Scientist: The target is an ArsR family transcriptional regulator from Actinomycetes: MTMNGRALVFHALSEPTRLALLEHLRSGEHRVRDLVDHMGLAQSTVSVHLACLRDAGLVTVRAEGRASWFSLRRPDRLDALLRSADDLVEEPA

The starting binder is this nanobody: QLQLVESGGGLVQAGGSMRLSCAASRNVSNYILGWHRQAPGKQRELVAKIFIEFPYYADSVKGRFTISRDNTKNTVYLQMNSLKVEDTAVYYCAARRLLSGFDYWGQGTQVTVSS

Colleague: Every structure and outcome here is predicted, not measured.

Scientist: True or false: with p.Leu99Phe, the nanobody no longer binds as well as the starting sequence.

Colleague: True, it is predicted to bind less well. Leu99 in CDR3 rests against target Arg26, Leu78 and Leu82, and its backbone hydrogen-bonds to target Glu23. The mutant cannot be placed reliably, so the cause is unclear.

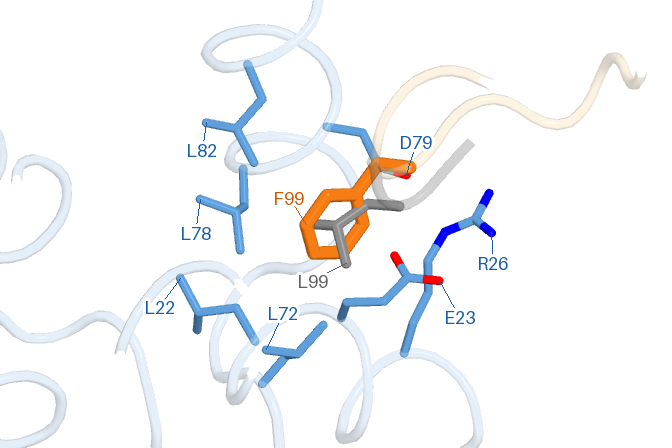
p.Leu99Phe, with the old side chain gray, the new one orange, and target residues including Arg26, Leu78 and Leu82 blue. Throughout, dashed lines are the polar contacts of just the one model drawn; a bond that most other predictions lack is treated as absent in the text.

Scientist: Describe the binding consequence of p.Asn27Phe + p.Phe54Gln + p.Arg96Asp + p.Ser100Trp.

Colleague: Decline, predicted to be large, with no dependable pose. In the parent sequence, Phe54 in CDR2 covers target Thr17, Ala20 and Met39, and Arg96 in CDR3 forms a salt bridge with target Glu23, while binder Asn27 and Ser100 hardly engage. Lost packing and charge reversal are plausible causes, but neither is isolated.

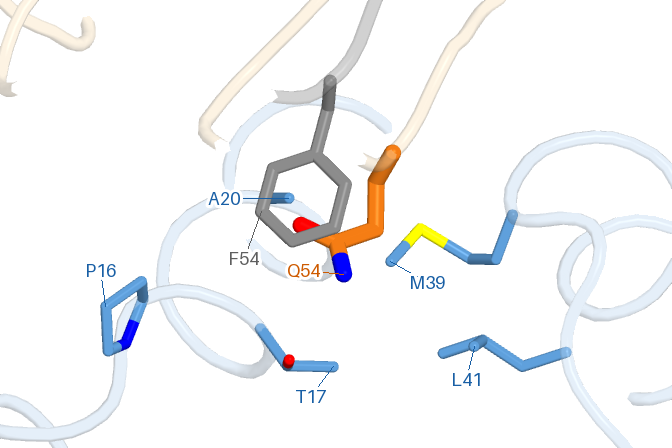
p.Phe54Gln beside target Thr17, Ala20 and Met39.

Scientist: Is p.Asn30His worth synthesizing if my goal is tighter binding?

Colleague: Yes, likely, as predicted binding improves. Asn30 in CDR1 hydrogen-bonds to target Asp86. Histidine instead lies against target Asp86, Val89 and Glu90 and hydrogen-bonds to Glu90, so its ring seems to combine packing with polar bonding. This becomes the parent sequence.

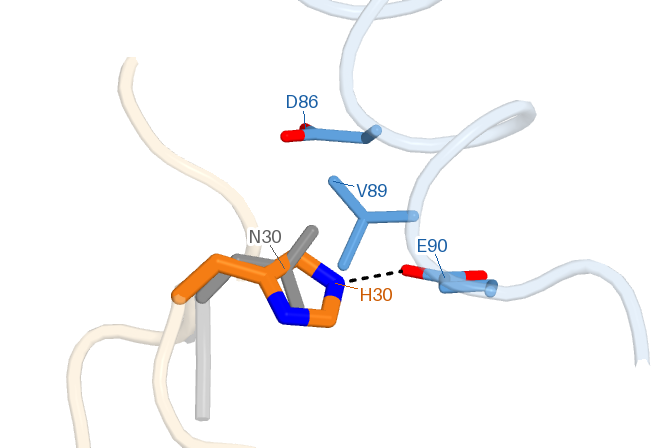
p.Asn30His beside target Asp86, Val89 and Glu90.

Scientist: Does p.Tyr56Asn + p.Leu98Ile undermine what the parent sequence does well?

Colleague: No, it builds on it, with better predicted binding. In CDR2, Tyr56 has no lasting contact, whereas Asn56 hydrogen-bonds to the backbone of target His38. In CDR3, Ile98 keeps leucine's contacts with target Leu19 and Glu23 and adds Leu82. Either mutation could be responsible, and both carry forward.

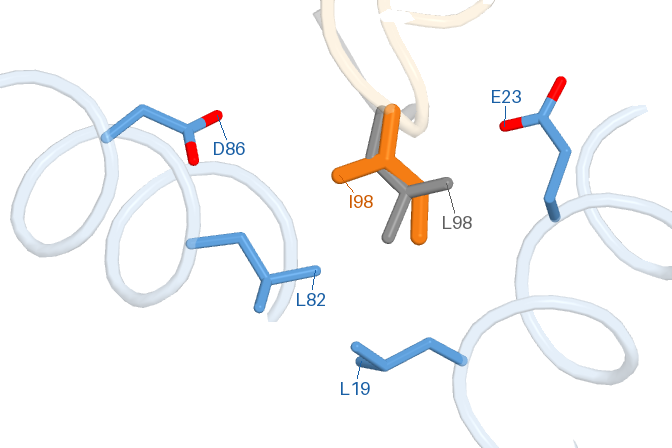
p.Leu98Ile beside target Leu19, Glu23 and Leu82.

Scientist: True or false: p.Arg96Tyr + p.Ile98Leu no longer binds as well as the parent sequence.

Colleague: True, predicted binding is far weaker. Binder Leu98 touches the same residues as isoleucine, but Tyr96 only grazes target Glu23 and Arg26. Losing arginine's salt bridge to Glu23 is the likelier cause.

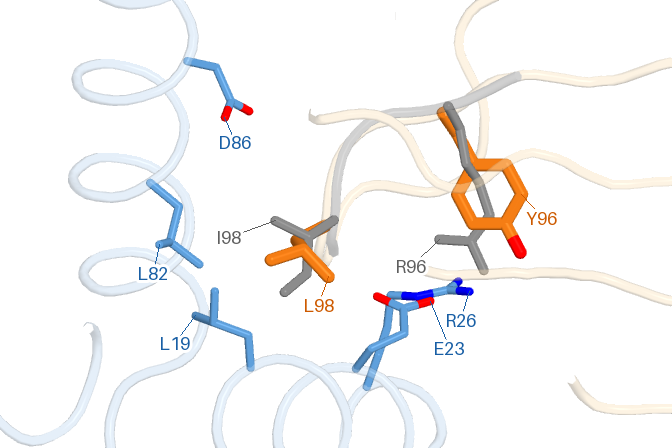
p.Arg96Tyr + p.Ile98Leu beside target Leu19, Glu23, Arg26 and Leu82.

Scientist: What does p.Ile32Val do to binding?

Colleague: Improvement, as modelled. Both side chains at this CDR1 position touch target Glu23. With valine, binder Lys49 gains a salt bridge to that glutamate and binder Phe51 packs against it, although binder Leu99 loses its backbone bond there. The smaller residue may let its neighbours settle closer. Val32 stays.

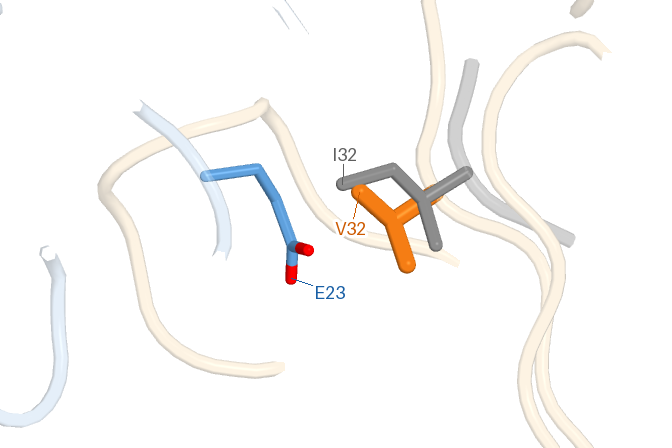
p.Ile32Val beside target Glu23.

Scientist: Is p.Phe54Met worth making for tighter binding?

Colleague: No, it is expected to bind worse. Methionine still reaches target Ala20 and Met39 but loses Thr17, and binder Phe51 slips off target Glu23. A flexible chain apparently covers this patch less well than a ring.

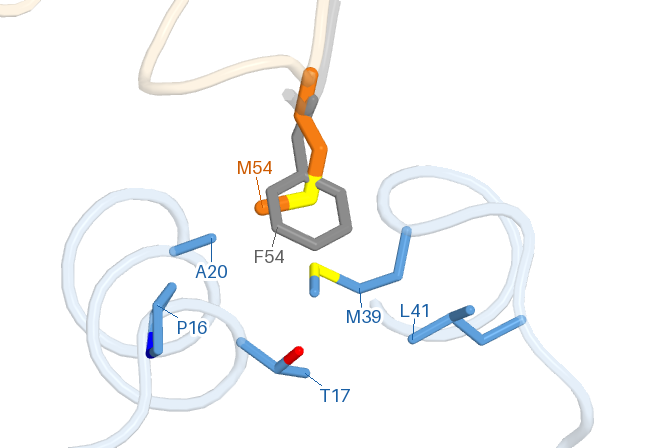
p.Phe54Met beside target Thr17, Ala20 and Met39.

Scientist: Does p.Gly101Pro undermine the parent sequence?

Colleague: No, predicted binding keeps pace. Glycine and proline at this CDR3 position both merely brush target Arg26. Binder Ser100 gains a hydrogen bond to target Asp79 without evident benefit, so the parent sequence stands.

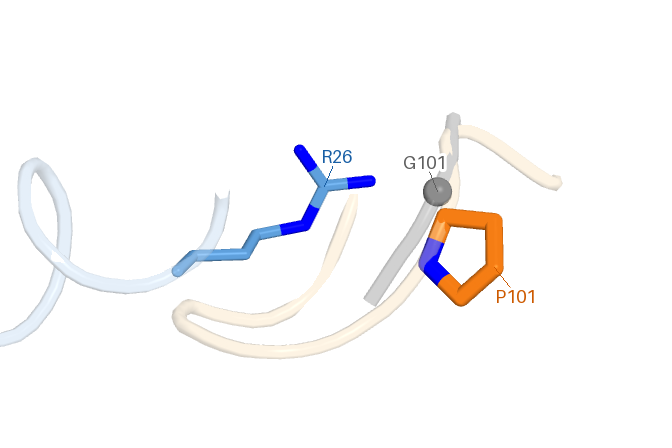
p.Gly101Pro beside target Arg26.

Scientist: True or false: p.Leu33Ile weakens binding.

Colleague: False, it is predicted to bind about as well. Neither side chain at this CDR1 position steadily touches the target, though binder Arg26 gains packing against target Glu90. The parent sequence is unchanged.

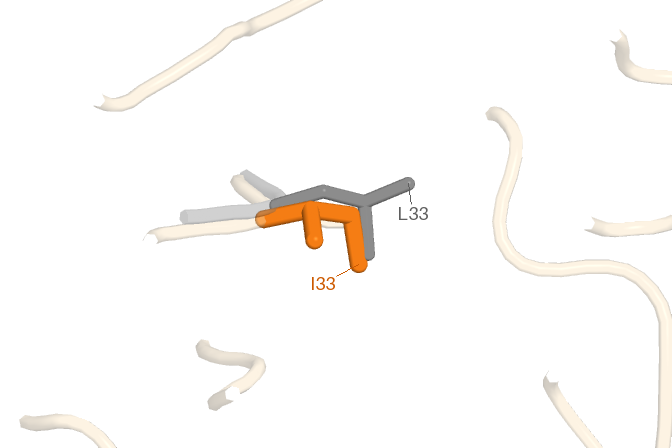
p.Leu33Ile, with no target residue near enough to draw.

Scientist: Give me a verdict on the effect of p.Leu99Trp.

Colleague: Decline, and a steep one in the predictions. Binder Leu99 now nestles among target Leu72, Leu78, Asp79 and Leu82. Tryptophan loses the first two and meets target Arg26 and Arg83 instead, suggesting it is too bulky to sit deep among the leucines.

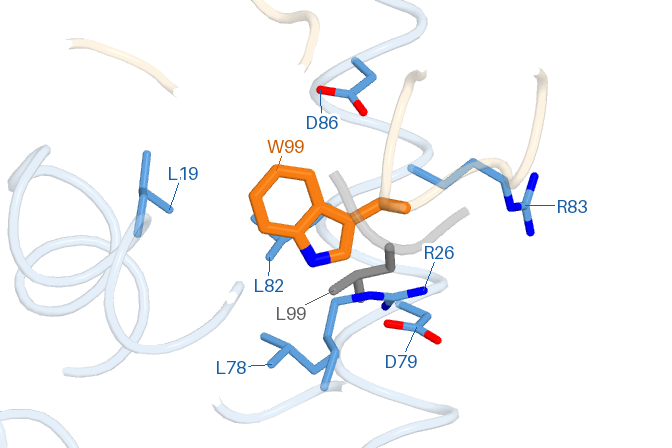
p.Leu99Trp near target Arg26, Leu82 and Arg83, with the old binder laid onto the new pose.

Scientist: Would p.Phe54Lys be worth synthesizing for affinity?

Colleague: No, computed binding is far worse, and no reliable pose emerges. A charged side chain probably suits the largely nonpolar surface at target Ala20 and Met39 much less than phenylalanine does.

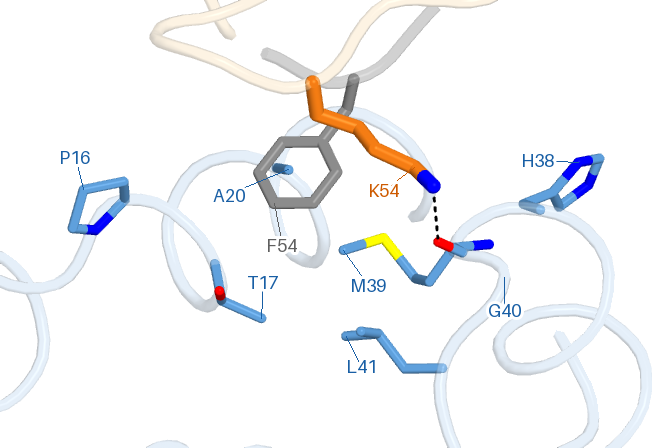
p.Phe54Lys beside target Thr17, Ala20 and Met39.

Scientist: Does p.His30Asp + p.Tyr31Trp + p.Arg96Ser + p.Asp103Pro undermine what already works?

Colleague: Yes, predicted binding falls sharply. Binder positions 30 and 31 lose their hydrogen bonds to target Glu90, position 96 loses its salt bridge to target Glu23, and position 103 has no stable contact either way. The acidic target helix may also repel binder Asp30, but the blame cannot be divided.

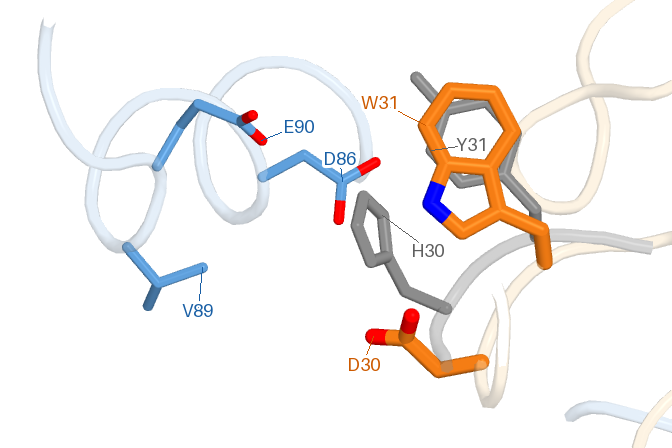
p.His30Asp + p.Tyr31Trp beside target Asp86, Val89 and Glu90.

Scientist: True or false: p.Ser100Leu binds less well than the parent sequence.

Colleague: False, modelled binding is about equal. This CDR3 residue keeps its backbone bond to target Arg26 and trades a hydrogen bond with target Arg83 for packing against target Asp79. The exchange seems even, and serine stays.

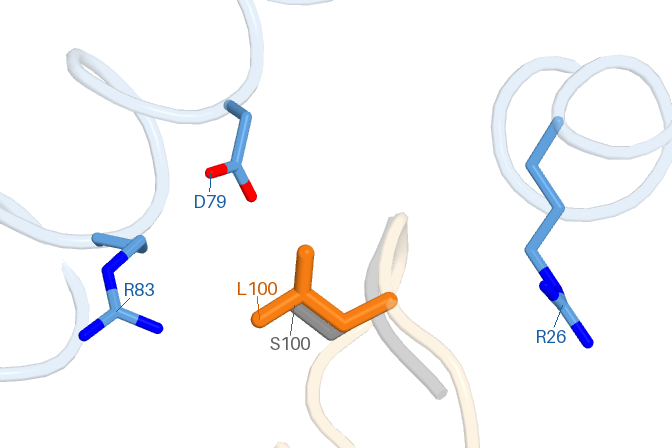
p.Ser100Leu beside target Arg26, Asp79 and Arg83.

Scientist: Sum up p.His30Arg.

Colleague: Decline, predicted to be large. Arginine forms a salt bridge with target Asp86 but gives up histidine's packing and its hydrogen bond to target Glu90. Binder Tyr31 also loses its bond to Glu90, and binder Arg97 its bridge to Asp86. Complementary charge apparently cannot replace that network.

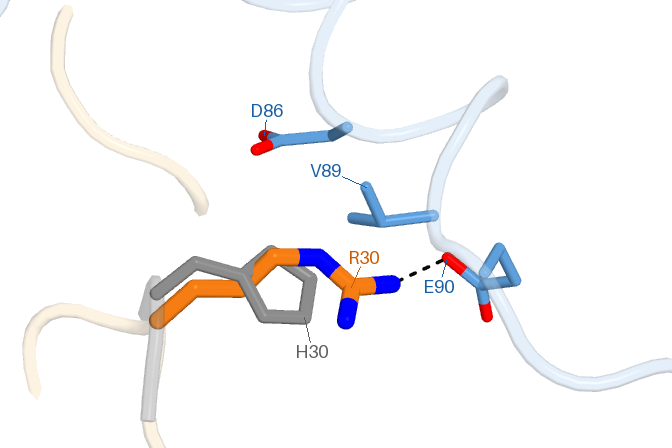
p.His30Arg beside target Asp86, Val89 and Glu90.

Scientist: Should I synthesize p.Leu99Asp for tighter binding?

Colleague: No, it is expected to bind far worse. Aspartate loses contact with target Leu72 and Leu78 and sits by target Asp79, Leu82 and Arg83, close to Asp86. Lost hydrophobic packing and repulsion between acids probably both contribute.

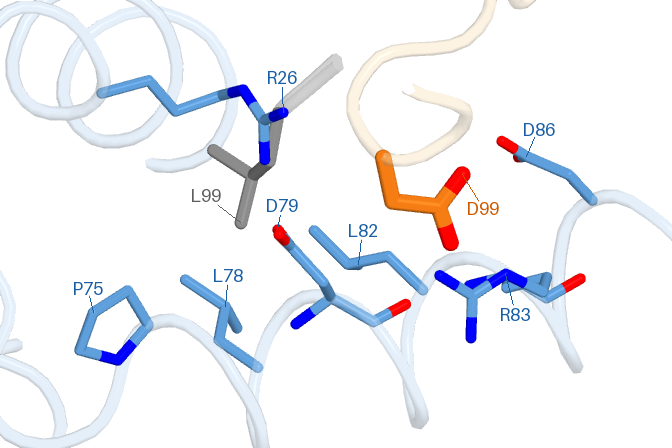
p.Leu99Asp beside target Asp79, Leu82, Arg83 and Asp86.

Scientist: Does p.His30Phe + p.Phe51Glu + p.Ile52Val + p.Arg97His undermine the parent sequence?

Colleague: Yes, severely in the predictions, and the mutant's placement is uncertain. The mutations put at risk binder His30's bond to target Glu90, the packing of binder Phe51 and Ile52 around target Pro16, Leu19 and Ala20, and binder Arg97's salt bridges to target Asp86, Asp87 and Glu90. Any of these could matter.

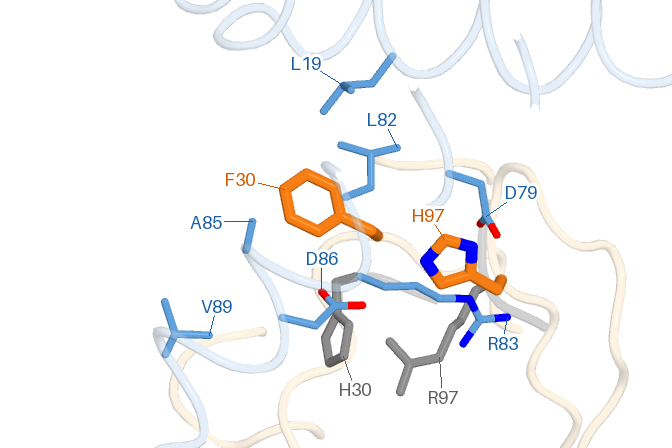
p.His30Phe + p.Arg97His beside target Arg83, Asp86 and Val89.

Scientist: True or false: p.His30Asn + p.Arg97Tyr + p.Ile98Gln + p.Leu99Trp no longer binds as well.

Colleague: True, predicted binding is far weaker, with no trustworthy pose. Binder Asn30 and Trp99 each fare worse in single comparisons. Removing binder Arg97's charge and putting polar glutamine where binder Ile98 meets target Leu19 and Leu82 may add to the cost.

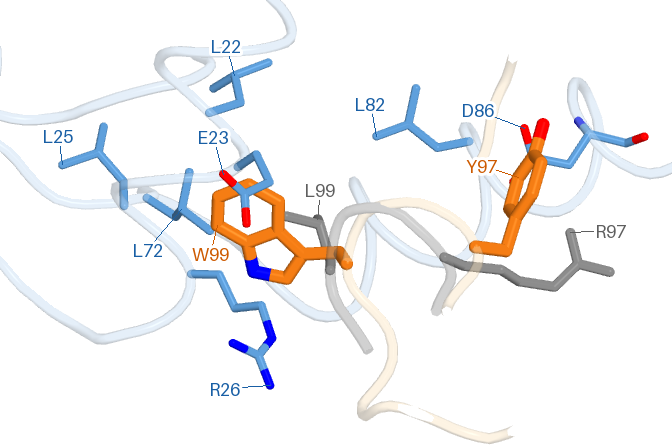
p.Arg97Tyr + p.Leu99Trp near target Arg26, Leu82 and Asp86, with the mutant laid onto the parent sequence's pose.

Scientist: What verdict describes p.Leu33Ile + p.Ile52Phe + p.Leu99Phe + p.Gly101Pro?

Colleague: Improvement, by prediction, and all four carry forward. In CDR2, Phe52 keeps isoleucine's contact with target Pro16 and adds Leu19. Binder Phe99 keeps leucine's partners and adds target Leu22 and Arg26. Binder Ile33 and Pro101, each neutral alone, still make little or no contact. Broader hydrophobic packing may explain the gain, but Phe99 alone does worse in the starting sequence, so no single mutation earns the credit.

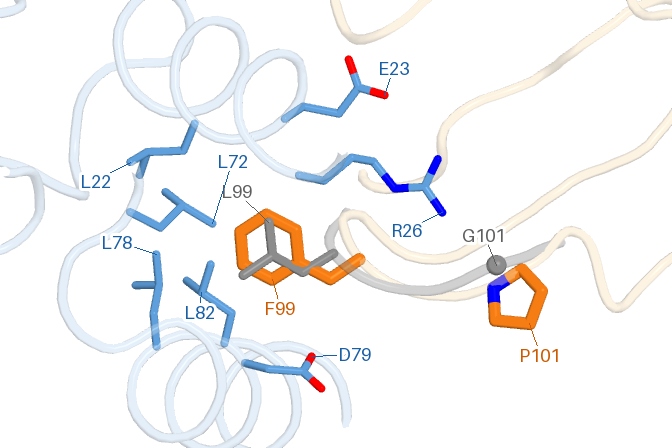
p.Leu99Phe + p.Gly101Pro beside target Leu22, Arg26, Leu72, Leu78 and Leu82.

Scientist: Is p.Phe54Thr worth synthesizing for tighter binding?

Colleague: No, it is predicted to bind far worse. Threonine touches target Ala20 and Met39 but misses Thr17, and is probably too small and polar to replace the ring.

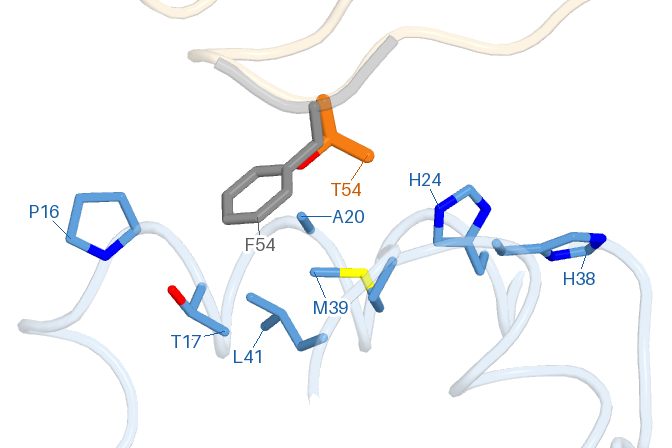
p.Phe54Thr beside target Thr17, Ala20 and Met39.

Scientist: Which design is best overall?

Colleague: The one carrying p.Asn30His + p.Ile32Val + p.Leu33Ile + p.Ile52Phe + p.Tyr56Asn + p.Leu98Ile + p.Leu99Phe + p.Gly101Pro, numbered sequentially along the nanobody. It has a confidently modelled interface and is predicted to bind far better than the start: QLQLVESGGGLVQAGGSMRLSCAASRNVSHYVIGWHRQAPGKQRELVAKIFFEFPNYADSVKGRFTISRDNTKNTVYLQMNSLKVEDTAVYYCAARRIFSPFDYWGQGTQVTVSS

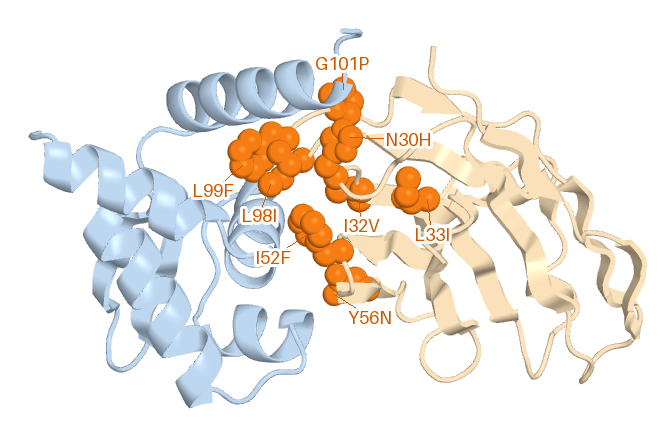
The final complex, with the target pale blue, the binder pale orange, and side chains that differ from the start as orange spheres.

Scientist: What does this target want from a binder?

Colleague: The predictions favor hydrophobic packing flanked by polar contacts. Binder Phe51, Phe52 and Phe54 cover the surface around target Pro16, Leu19, Ala20 and Met39, and at position 54 the ring beats methionine, threonine and lysine. Binder Ile98 meets target Leu82, while position 99 suits leucine or, in some backgrounds, phenylalanine against the target's leucine cluster.

Around these, binder Lys49 and Arg96 pair with target Glu23, next to a compact valine at binder position 32. Binder His30, Tyr31 and Arg97 engage the acidic helix bearing target Asp86, Asp87 and Glu90, and binder Asn56 hydrogen-bonds to target His24 and the His38 backbone.

The predictions argue against tryptophan or aspartate at binder position 99 and arginine at 30. Replacing binder Arg96 or Arg97 also looks costly, though that evidence comes only from combined mutations.